Designing a minibinder against a Sphingobacterium DUF4286 family protein

The target is a DUF4286 family protein from Sphingobacterium, and the sequence used here may be just one domain of it. Its binding site includes an exposed strand edge, the neighboring face of the sheet, a flanking helix and nearby loops.

Target sequence: MFLYNVSIIMEDTAHDSLLSWIKGHIQRHEAHDIKLLKMLDTPHEGQTYCLQVLVSNQDEIVKFQQEVLQEIQTLLGAEYAEKAFIFDSTMQYIDQV

Starting binder, 81 residues: NDEDEDDDDEVKVLIIRVNFEVYKGDKLLLEADGRALYFGKDYDEDDLDEAEKRMIKFLYFFASKFLGSDDVTIEVTFEVD

Computed backbone of the complex, before any changes:
């Protein structure tokens, strides 16, 4: 089982418009069961939001990237150049039993 | 009809592959593969060096929130794609 995390780091000037778009984008992709989180007390200027999905395998990550992340990348490049960036990461759950 | 290469005037995405390991003492707590995706243009070597320094600070912040501990060391490798 994997946790796929997409952090979107945005300047304060981009915050309201970009967050509004992200919320709508998540709603359009309900099948992915995306969790939206805000990181608190960031040490840098701007805001960080995380989109997180739990997936069973790497192929589901690729599908999420193609269906959800690609449109975010396109939006950031077209309308939020130098105002937002993405950090993504894939983590595998380790059994603690 | 062969056009020149600048008719593709789109903002390029800079992708930096980020591999990181988070330790408490000698104990590995987290190992992850990730990417930093930057949107815009004109990243020179000084800009890339600054981006890497900022990413290291972000990784400490990210790891502390994710693991609930500030007492960690992060080993990181960057590779520009």
């Amino acid at each position: 089982m994997f946790l796929y995390n997409v952090s979107i780091i945005m300047e304060d000037t981009a915050h309201d418009s970009l967050l509004s778009w992200i919320k709508g984008h998540i709603q359009r992709h309900e099948a992915h069961d995306i969790k939206l989180l805000k990181m608190l007390d960031t040490p840098h200027e701007g805001q960080t939001y995380c989109l997180q999905v739990l997936v069973s395998n790497q192929d589901e990550i690729v599908k999420f990237q193609q269906e959800v992340l690609q449109e975010i990348q396109t939006l950031l490049g077209a309308e939020y150049a130098e105002k937002a960036f993405i950090f993504d990461s894939t983590m595998q759950y380790i059994d603690q039993v | 009809n062969d056009e020149d290469e600048d008719d593709d005037d789109e903002v390029k995405v800079l992708i930096i592959r980020v591999n990181f390991e988070v330790y408490k003492g000698d104990k590995l707590l987290l190992e992850a593969d990730g990417r930093a995706l930057y949107f815009g243009k004109d990243y020179d070597e000084d800009d890339l060096d600054e981006a890497e320094k900022r990413m290291i600070k972000f990784l400490y912040f990210f790891a502390s929130k994710f693991l609930g501990s500030d007492d960690v060391t992060i080993e990181v490798t960057f590779e520009v794609d």

All structures and binding outcomes here come from computational prediction, and none has been measured in the laboratory.

In the starting model, the binder's strand 2 pairs with the target's edge strand through backbone hydrogen bonds, from binder Asp33, Arg35 and Leu37 to target Thr90, Asp88 and Ile86 respectively. Side chains from the binder's strand 1 and helix 2 rest on the target's sheet and on its loop around Met39. All substitutions are in the binder. Each mutant is made from and compared with the baseline, the best design so far, and replaces it only if it is an improvement.

1. What does D33N + F39V, both in strand 2, do to the starting design? The mutant is predicted to bind much more weakly and is dropped. It has no reliable pose, so only the old contacts can guide us. Binder Asp33 pairs with target Thr90 through its backbone, which asparagine could also do. Binder Phe39 lies against target Gln73, Leu76, Gly77, Phe85 and Ile86, and valine is probably too short to span that patch between helix and strand. This makes F39V the likelier cause, though the substitutions are not separated.

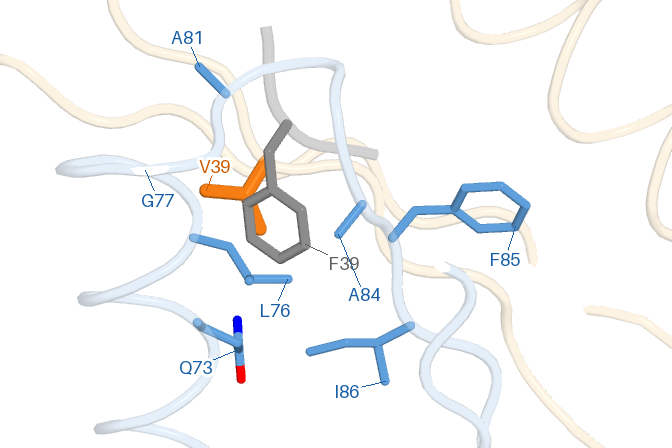
F39V beside target Gln73, Leu76, Gly77, Phe85 and Ile86, with the old side chain in gray, the new one in orange and target residues in blue. Only one of the repeated predictions is pictured each time, with dashes for its possible hydrogen bonds; the text goes by what most predictions agree on, which may be fewer bonds.

2. How does R35E + K65R, in strand 2 and helix 2, compare? Predicted binding is weaker, and the baseline stays. Binder Arg35 forms a salt bridge with target Asp88, while binder Lys65 leans on target Met39. The mutant cannot be placed with confidence, but glutamate would set one negative charge against another, a plausible penalty. K65R keeps its charge and looks milder, although its share is unknown.

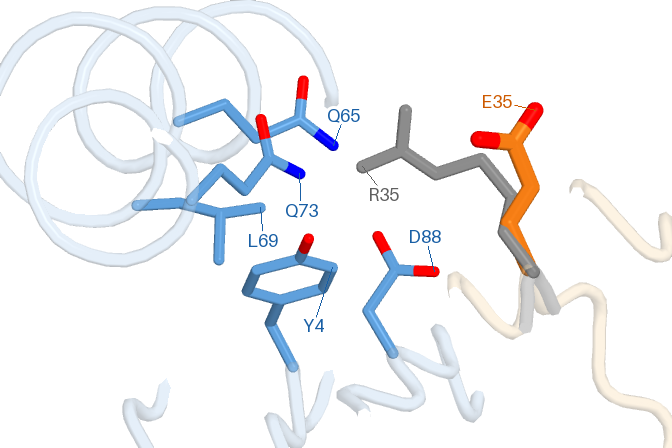
R35E with target Tyr4, Gln65, Leu69, Gln73 and Asp88.

3. What follows from A36L, in the middle of strand 2? This mutant is predicted to bind more weakly and is set aside. Binder Ala36 only grazes target Ile86 and Phe87. Leucine reaches target Phe85, but helix 2 loses contacts: binder Phe58 with target Ile9, Lys65 with Met39, and Phe66 with Met91. The added bulk may prop the helix away from the target, costing more than the new contact returns.

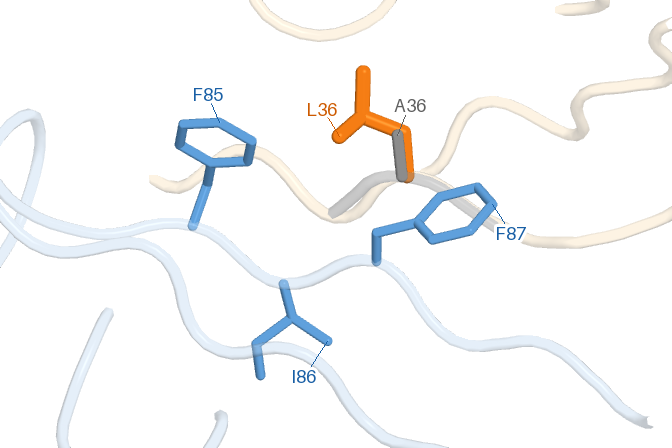
A36L with target Phe85, Ile86 and Phe87.

4. What is the effect of R35K + F39D, both in strand 2? Much weaker binding is predicted, so neither substitution is kept. No trustworthy pose emerges. Lysine at binder position 35 retains a positive charge for target Asp88, though with different reach and hydrogen bonding. Aspartate in place of binder Phe39 would bring a charge to the largely nonpolar patch around target Leu76 and Ile86. Both mutants lacking Phe39 fare very poorly, which suggests the ring matters, but each carries a second substitution.

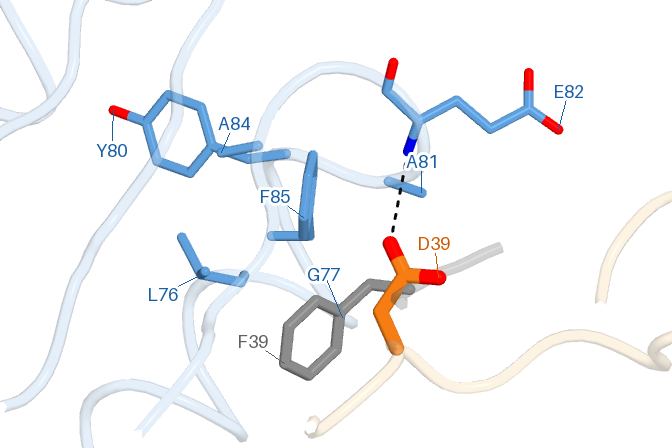
F39D with target Leu76, Gly77, Ala81, Ala84 and Phe85.

5. How does Y38V, in strand 2, fare? It is predicted to bind more weakly, leaving the baseline in place. Binder Tyr38 rests its ring on target Phe85, and the valine mutant's placement is uncertain. Valine generally suits a strand, so the likelier problem is the loss of a broad aromatic surface against the target's ring.

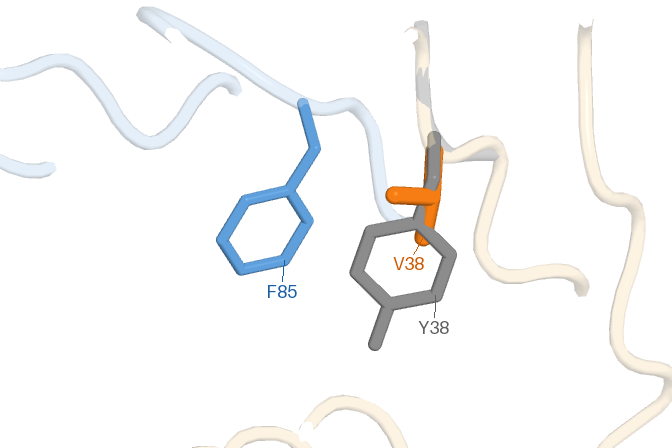
Y38V with target Phe85.

6. What happens with A36R in the same strand? The prediction is for far weaker binding, and the mutant is discarded. There is no dependable pose to inspect. Binder Ala36 sits close to target Ile86 and Phe87, nonpolar surroundings that offer little to a long, charged side chain. Since leucine is also unfavorable here, limited room is a reasonable shared explanation, with arginine's charge perhaps adding to the cost.

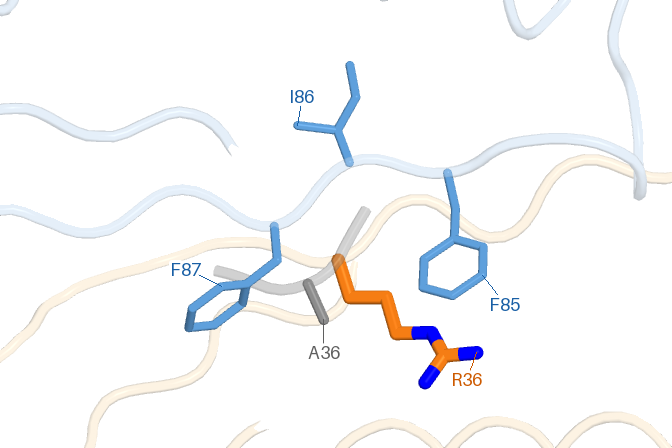
A36R with target Phe85, Ile86 and Phe87.

7. What does Y38F + F61N, in strand 2 and helix 2, produce? The mutant is predicted to bind more tightly and becomes the baseline. Binder Phe38 keeps the contact with target Phe85 while shedding a hydroxyl. Binder Asn61 touches target Thr42 and Pro43 but gives up the old ring's contacts with Met39 and Asp41. Elsewhere, binder Arg54 now meets target Phe85, and binder Phe58 gains target Ser7 and Met39. Helix 2 may be settling into a better position, but neither substitution can be credited individually.

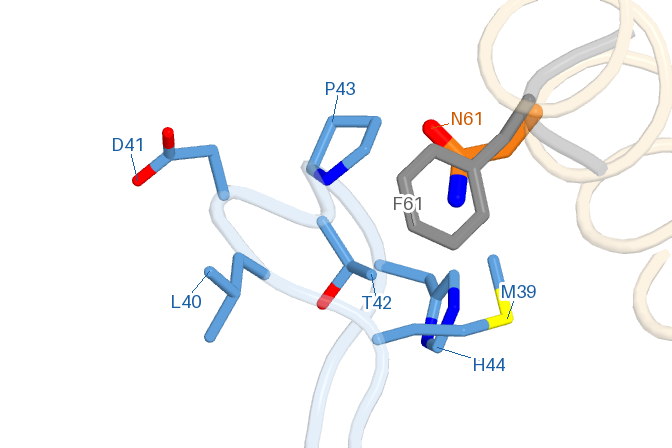
F61N with the target loop from Met39 to His44.

8. What comes of F20Y, in strand 1? Tighter binding is predicted, and Tyr20 is carried forward. Like the phenylalanine it replaces, binder Tyr20 lies against target Phe87, and its hydroxyl adds a hydrogen bond to target Ser89. The gain probably comes from giving a polar neighbor a partner without sacrificing the ring contact.

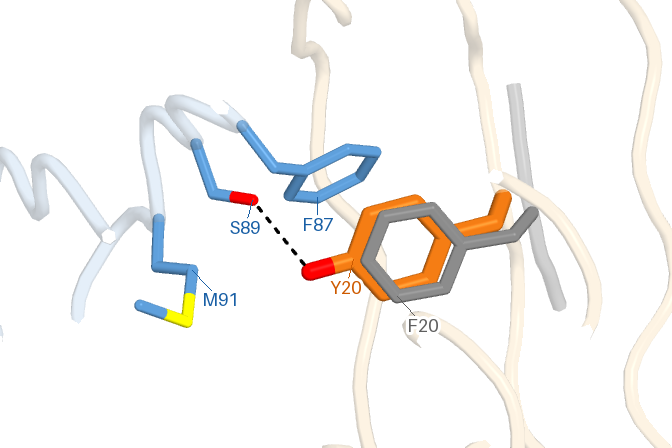
F20Y with target Phe87, Ser89 and Met91.

9. How does G40L + N61F, at the end of strand 2 and in helix 2, change things? This mutant is predicted to bind more tightly, and both substitutions join the baseline. Binder Asn61 touches only target Pro43 in the baseline model, whereas the restored Phe61 covers Met39, Asp41, Thr42, Pro43 and His44. Binder Leu40 merely brushes target Glu82, much as glycine did. Nearby, however, binder Val11 and Lys41 gain contact with target Ala81, and Lys41 makes a backbone hydrogen bond to Glu82. These gains apparently outweigh binder Lys65 losing its hydrogen bonds to the backbone of target Leu40 and Asp41. Either substitution, or both, could be responsible.

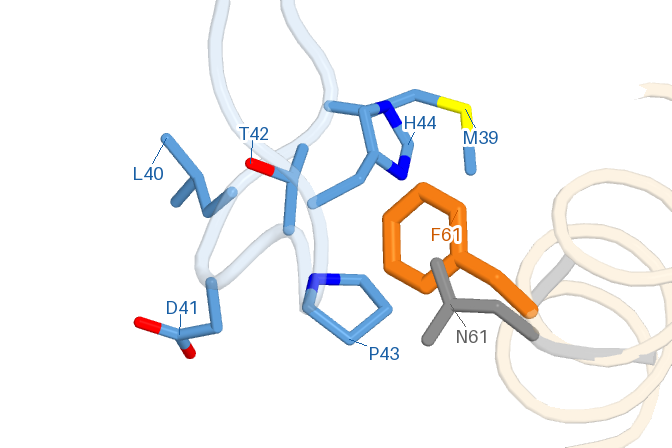
N61F with the target loop from Met39 to His44.

10. What does E31V, early in strand 2, do? Predicted binding is essentially unchanged, so the baseline keeps Glu31. That glutamate has no lasting contact with the target, and valine only skims target Thr90, Met91 and Gln92. The position seems too peripheral for this swap to matter.

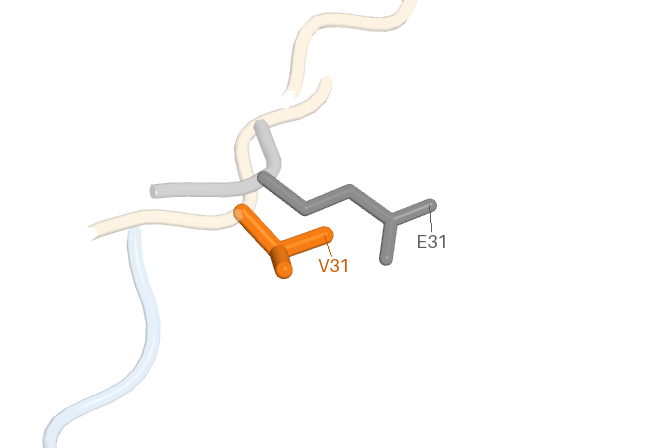
E31V, with no target residue near enough to be drawn.

11. What is the result of R54L, in helix 2? The mutant is predicted to bind far more weakly and is not kept. Both arginine and leucine at binder position 54 contact target Phe85, but in the mutant the adjacent binder Met55 loses target Phe87. Arginine's long chain and flat, charged tip can suit an aromatic ring, and branched leucine may seat the helix differently. Still, the contacts explain little of so large a drop.

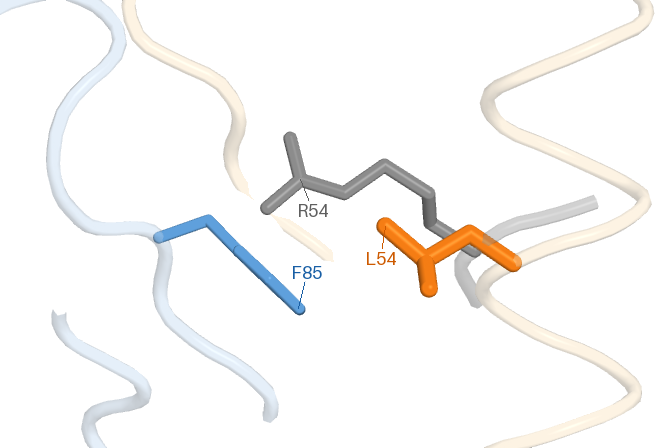
R54L with target Phe85.

12. How does G34T + F38Y, both in strand 2, perform? Binding is predicted to be much weaker, and the baseline stands. Binder Gly34 makes only glancing contact with target Asp88 and Ser89. Threonine hydrogen bonds to Ser89, but binder Tyr20 loses both that serine and target Phe87. Binder Tyr38 still meets target Phe85, while binder Arg54 no longer does. Threonine may be displacing Tyr20, though this pair alone cannot assign the blame.

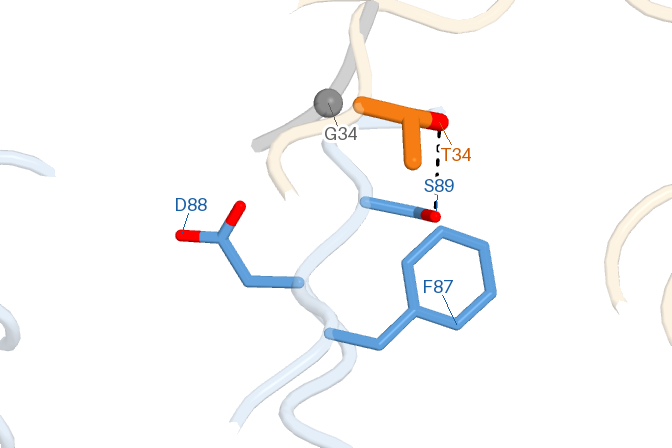
G34T with target Phe87, Asp88 and Ser89.

13. And what does G34T do alone? It too is predicted to bind much more weakly, so Gly34 remains. Binder Thr34 contacts target Phe87 and hydrogen bonds to Ser89, the very partners that binder Tyr20 loses. Binder Phe62 also parts from target Met39. G34T is thus sufficient for a large loss, probably because glycine's lack of a side chain leaves room for the tyrosine ring. A new hydrogen bond helps little if it displaces a better interaction.

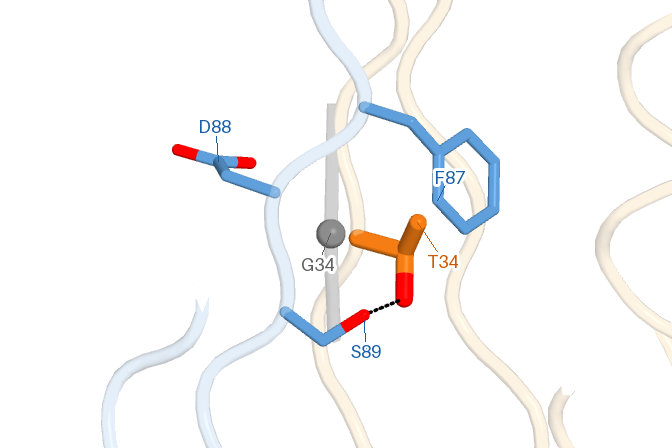
G34T as a single substitution, with target Phe87, Asp88 and Ser89.

14. Where does E31V + F58L, in strand 2 and helix 2, lead? Far weaker binding is predicted, and both substitutions are dropped. Binder position 31 has no persistent contact before or after. Binder Phe58 reaches target Ser7, Ile9, Met39, His44, Thr48 and Phe87, whereas leucine meets only His44 and Phe85. Farther along the helix, binder Phe62 and Lys65 lose target Met39, and binder Phe66 loses Met91. Because E31V alone makes little difference, F58L is the probable cause: the large ring appears to anchor helix 2 on the sheet.

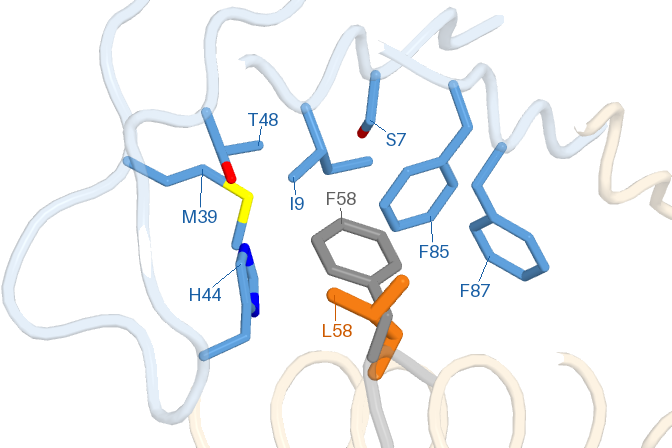
F58L with target Ser7, Ile9, Met39, His44, Thr48, Phe85 and Phe87.

15. What about G34T + L37M, both in strand 2? The pair is predicted to bind much more weakly and is not adopted. Binder Met37 preserves leucine's contacts with target Gln73 and Ile86, including the backbone hydrogen bond. Binder Thr34 again takes target Phe87 and Ser89 from binder Tyr20, and binder Lys65 loses target Met39. G34T could account for the result by itself, so all we learn of methionine is that it does not rescue the mutant.

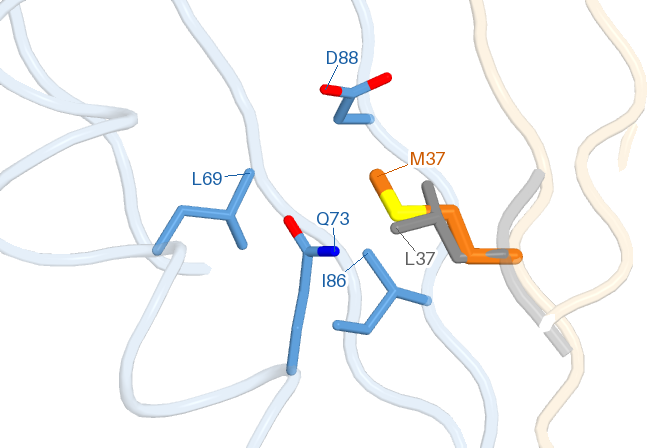
L37M with target Leu69, Gln73, Ile86 and Asp88.

16. How does F38Y + R54L, in strand 2 and helix 2, turn out? The baseline is retained, as this mutant is predicted to bind far more weakly. Both positions contact target Phe85 before and after, but binder Tyr20 loses target Phe87 and binder Lys41 loses target Ala81, hinting at a wider shift. R54L alone is already very unfavorable, so the result cannot tell us whether tyrosine at position 38 is harmful.

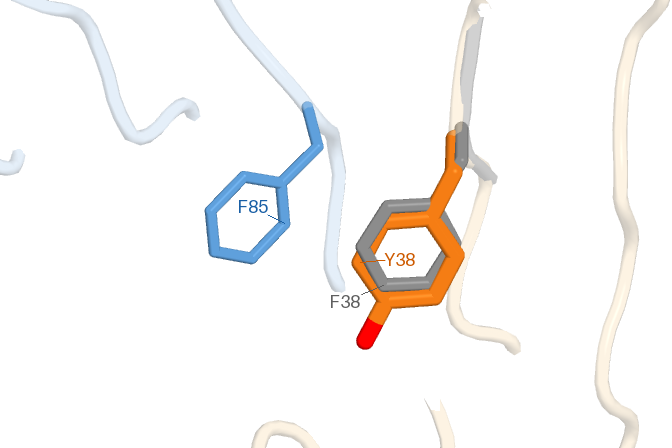
F38Y with target Phe85.

17. What does Y20V, in strand 1, do? Predicted binding is much weaker, and Tyr20 stays. Binder Val20 holds no stable contact with the target, forfeiting both the packing on Phe87 and the hydrogen bond to Ser89. Binder Met55 also loses target Phe87, and binder Lys65 loses target Met39. Across the three residues seen at position 20, the pattern suggests that a ring supplies the reach and a hydroxyl improves the fit.

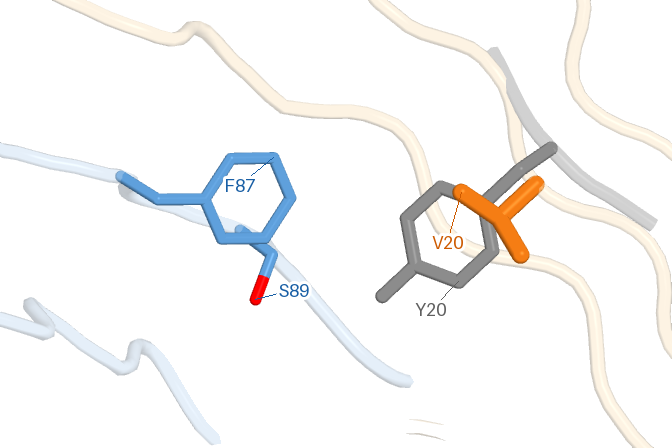
Y20V with target Phe87 and Ser89.

The best design is mutant 9, which differs from the start by F20Y + Y38F + G40L, with position 61 back at its original phenylalanine. It is predicted to bind much more tightly than the starting design, and its interface is modelled with confidence.

Final binder: NDEDEDDDDEVKVLIIRVNYEVYKGDKLLLEADGRALFFLKDYDEDDLDEAEKRMIKFLYFFASKFLGSDDVTIEVTFEVD

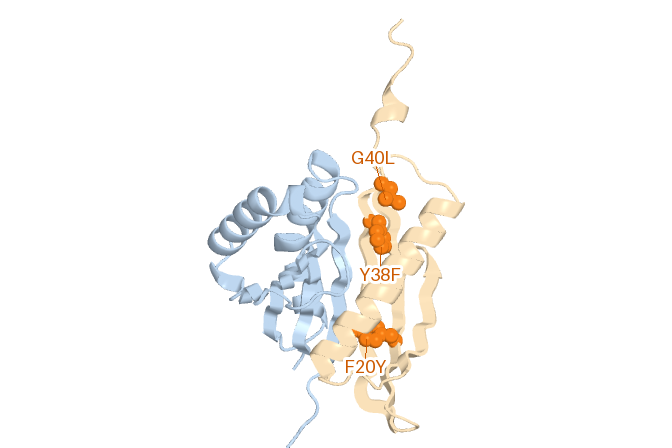
The whole final complex, with the target in pale blue, the binder in pale orange and the side chains that differ from the start as orange spheres.

For this target, the predictions favor a binder strand paired with the edge at target Ile86, Asp88 and Thr90, supported by aromatic side chains. Binder position 20 does best as tyrosine, serving target Phe87 and Ser89 together. Phe58 appears to anchor the helix on the sheet, and position 38 suits a ring against target Phe85, with no isolated comparison of phenylalanine and tyrosine. Arg54 is preferred to leucine beside that same target ring.

Evidence from paired substitutions also supports binder Phe39 against target Leu76 and Ile86, Arg35 opposite target Asp88, and Phe61 over the target loop from Met39 to His44, the last gained together with binder Leu40. Binder Phe62 and Phe66 extend the modelled interface to target Met91 but are never varied, while position 31 tolerates valine.

The predictions argue against enlarging binder Gly34 or Ala36, against trading the interface rings for smaller aliphatic side chains and, less directly, against negative charge at positions 35 and 39. They favor new contacts that leave the existing packing intact.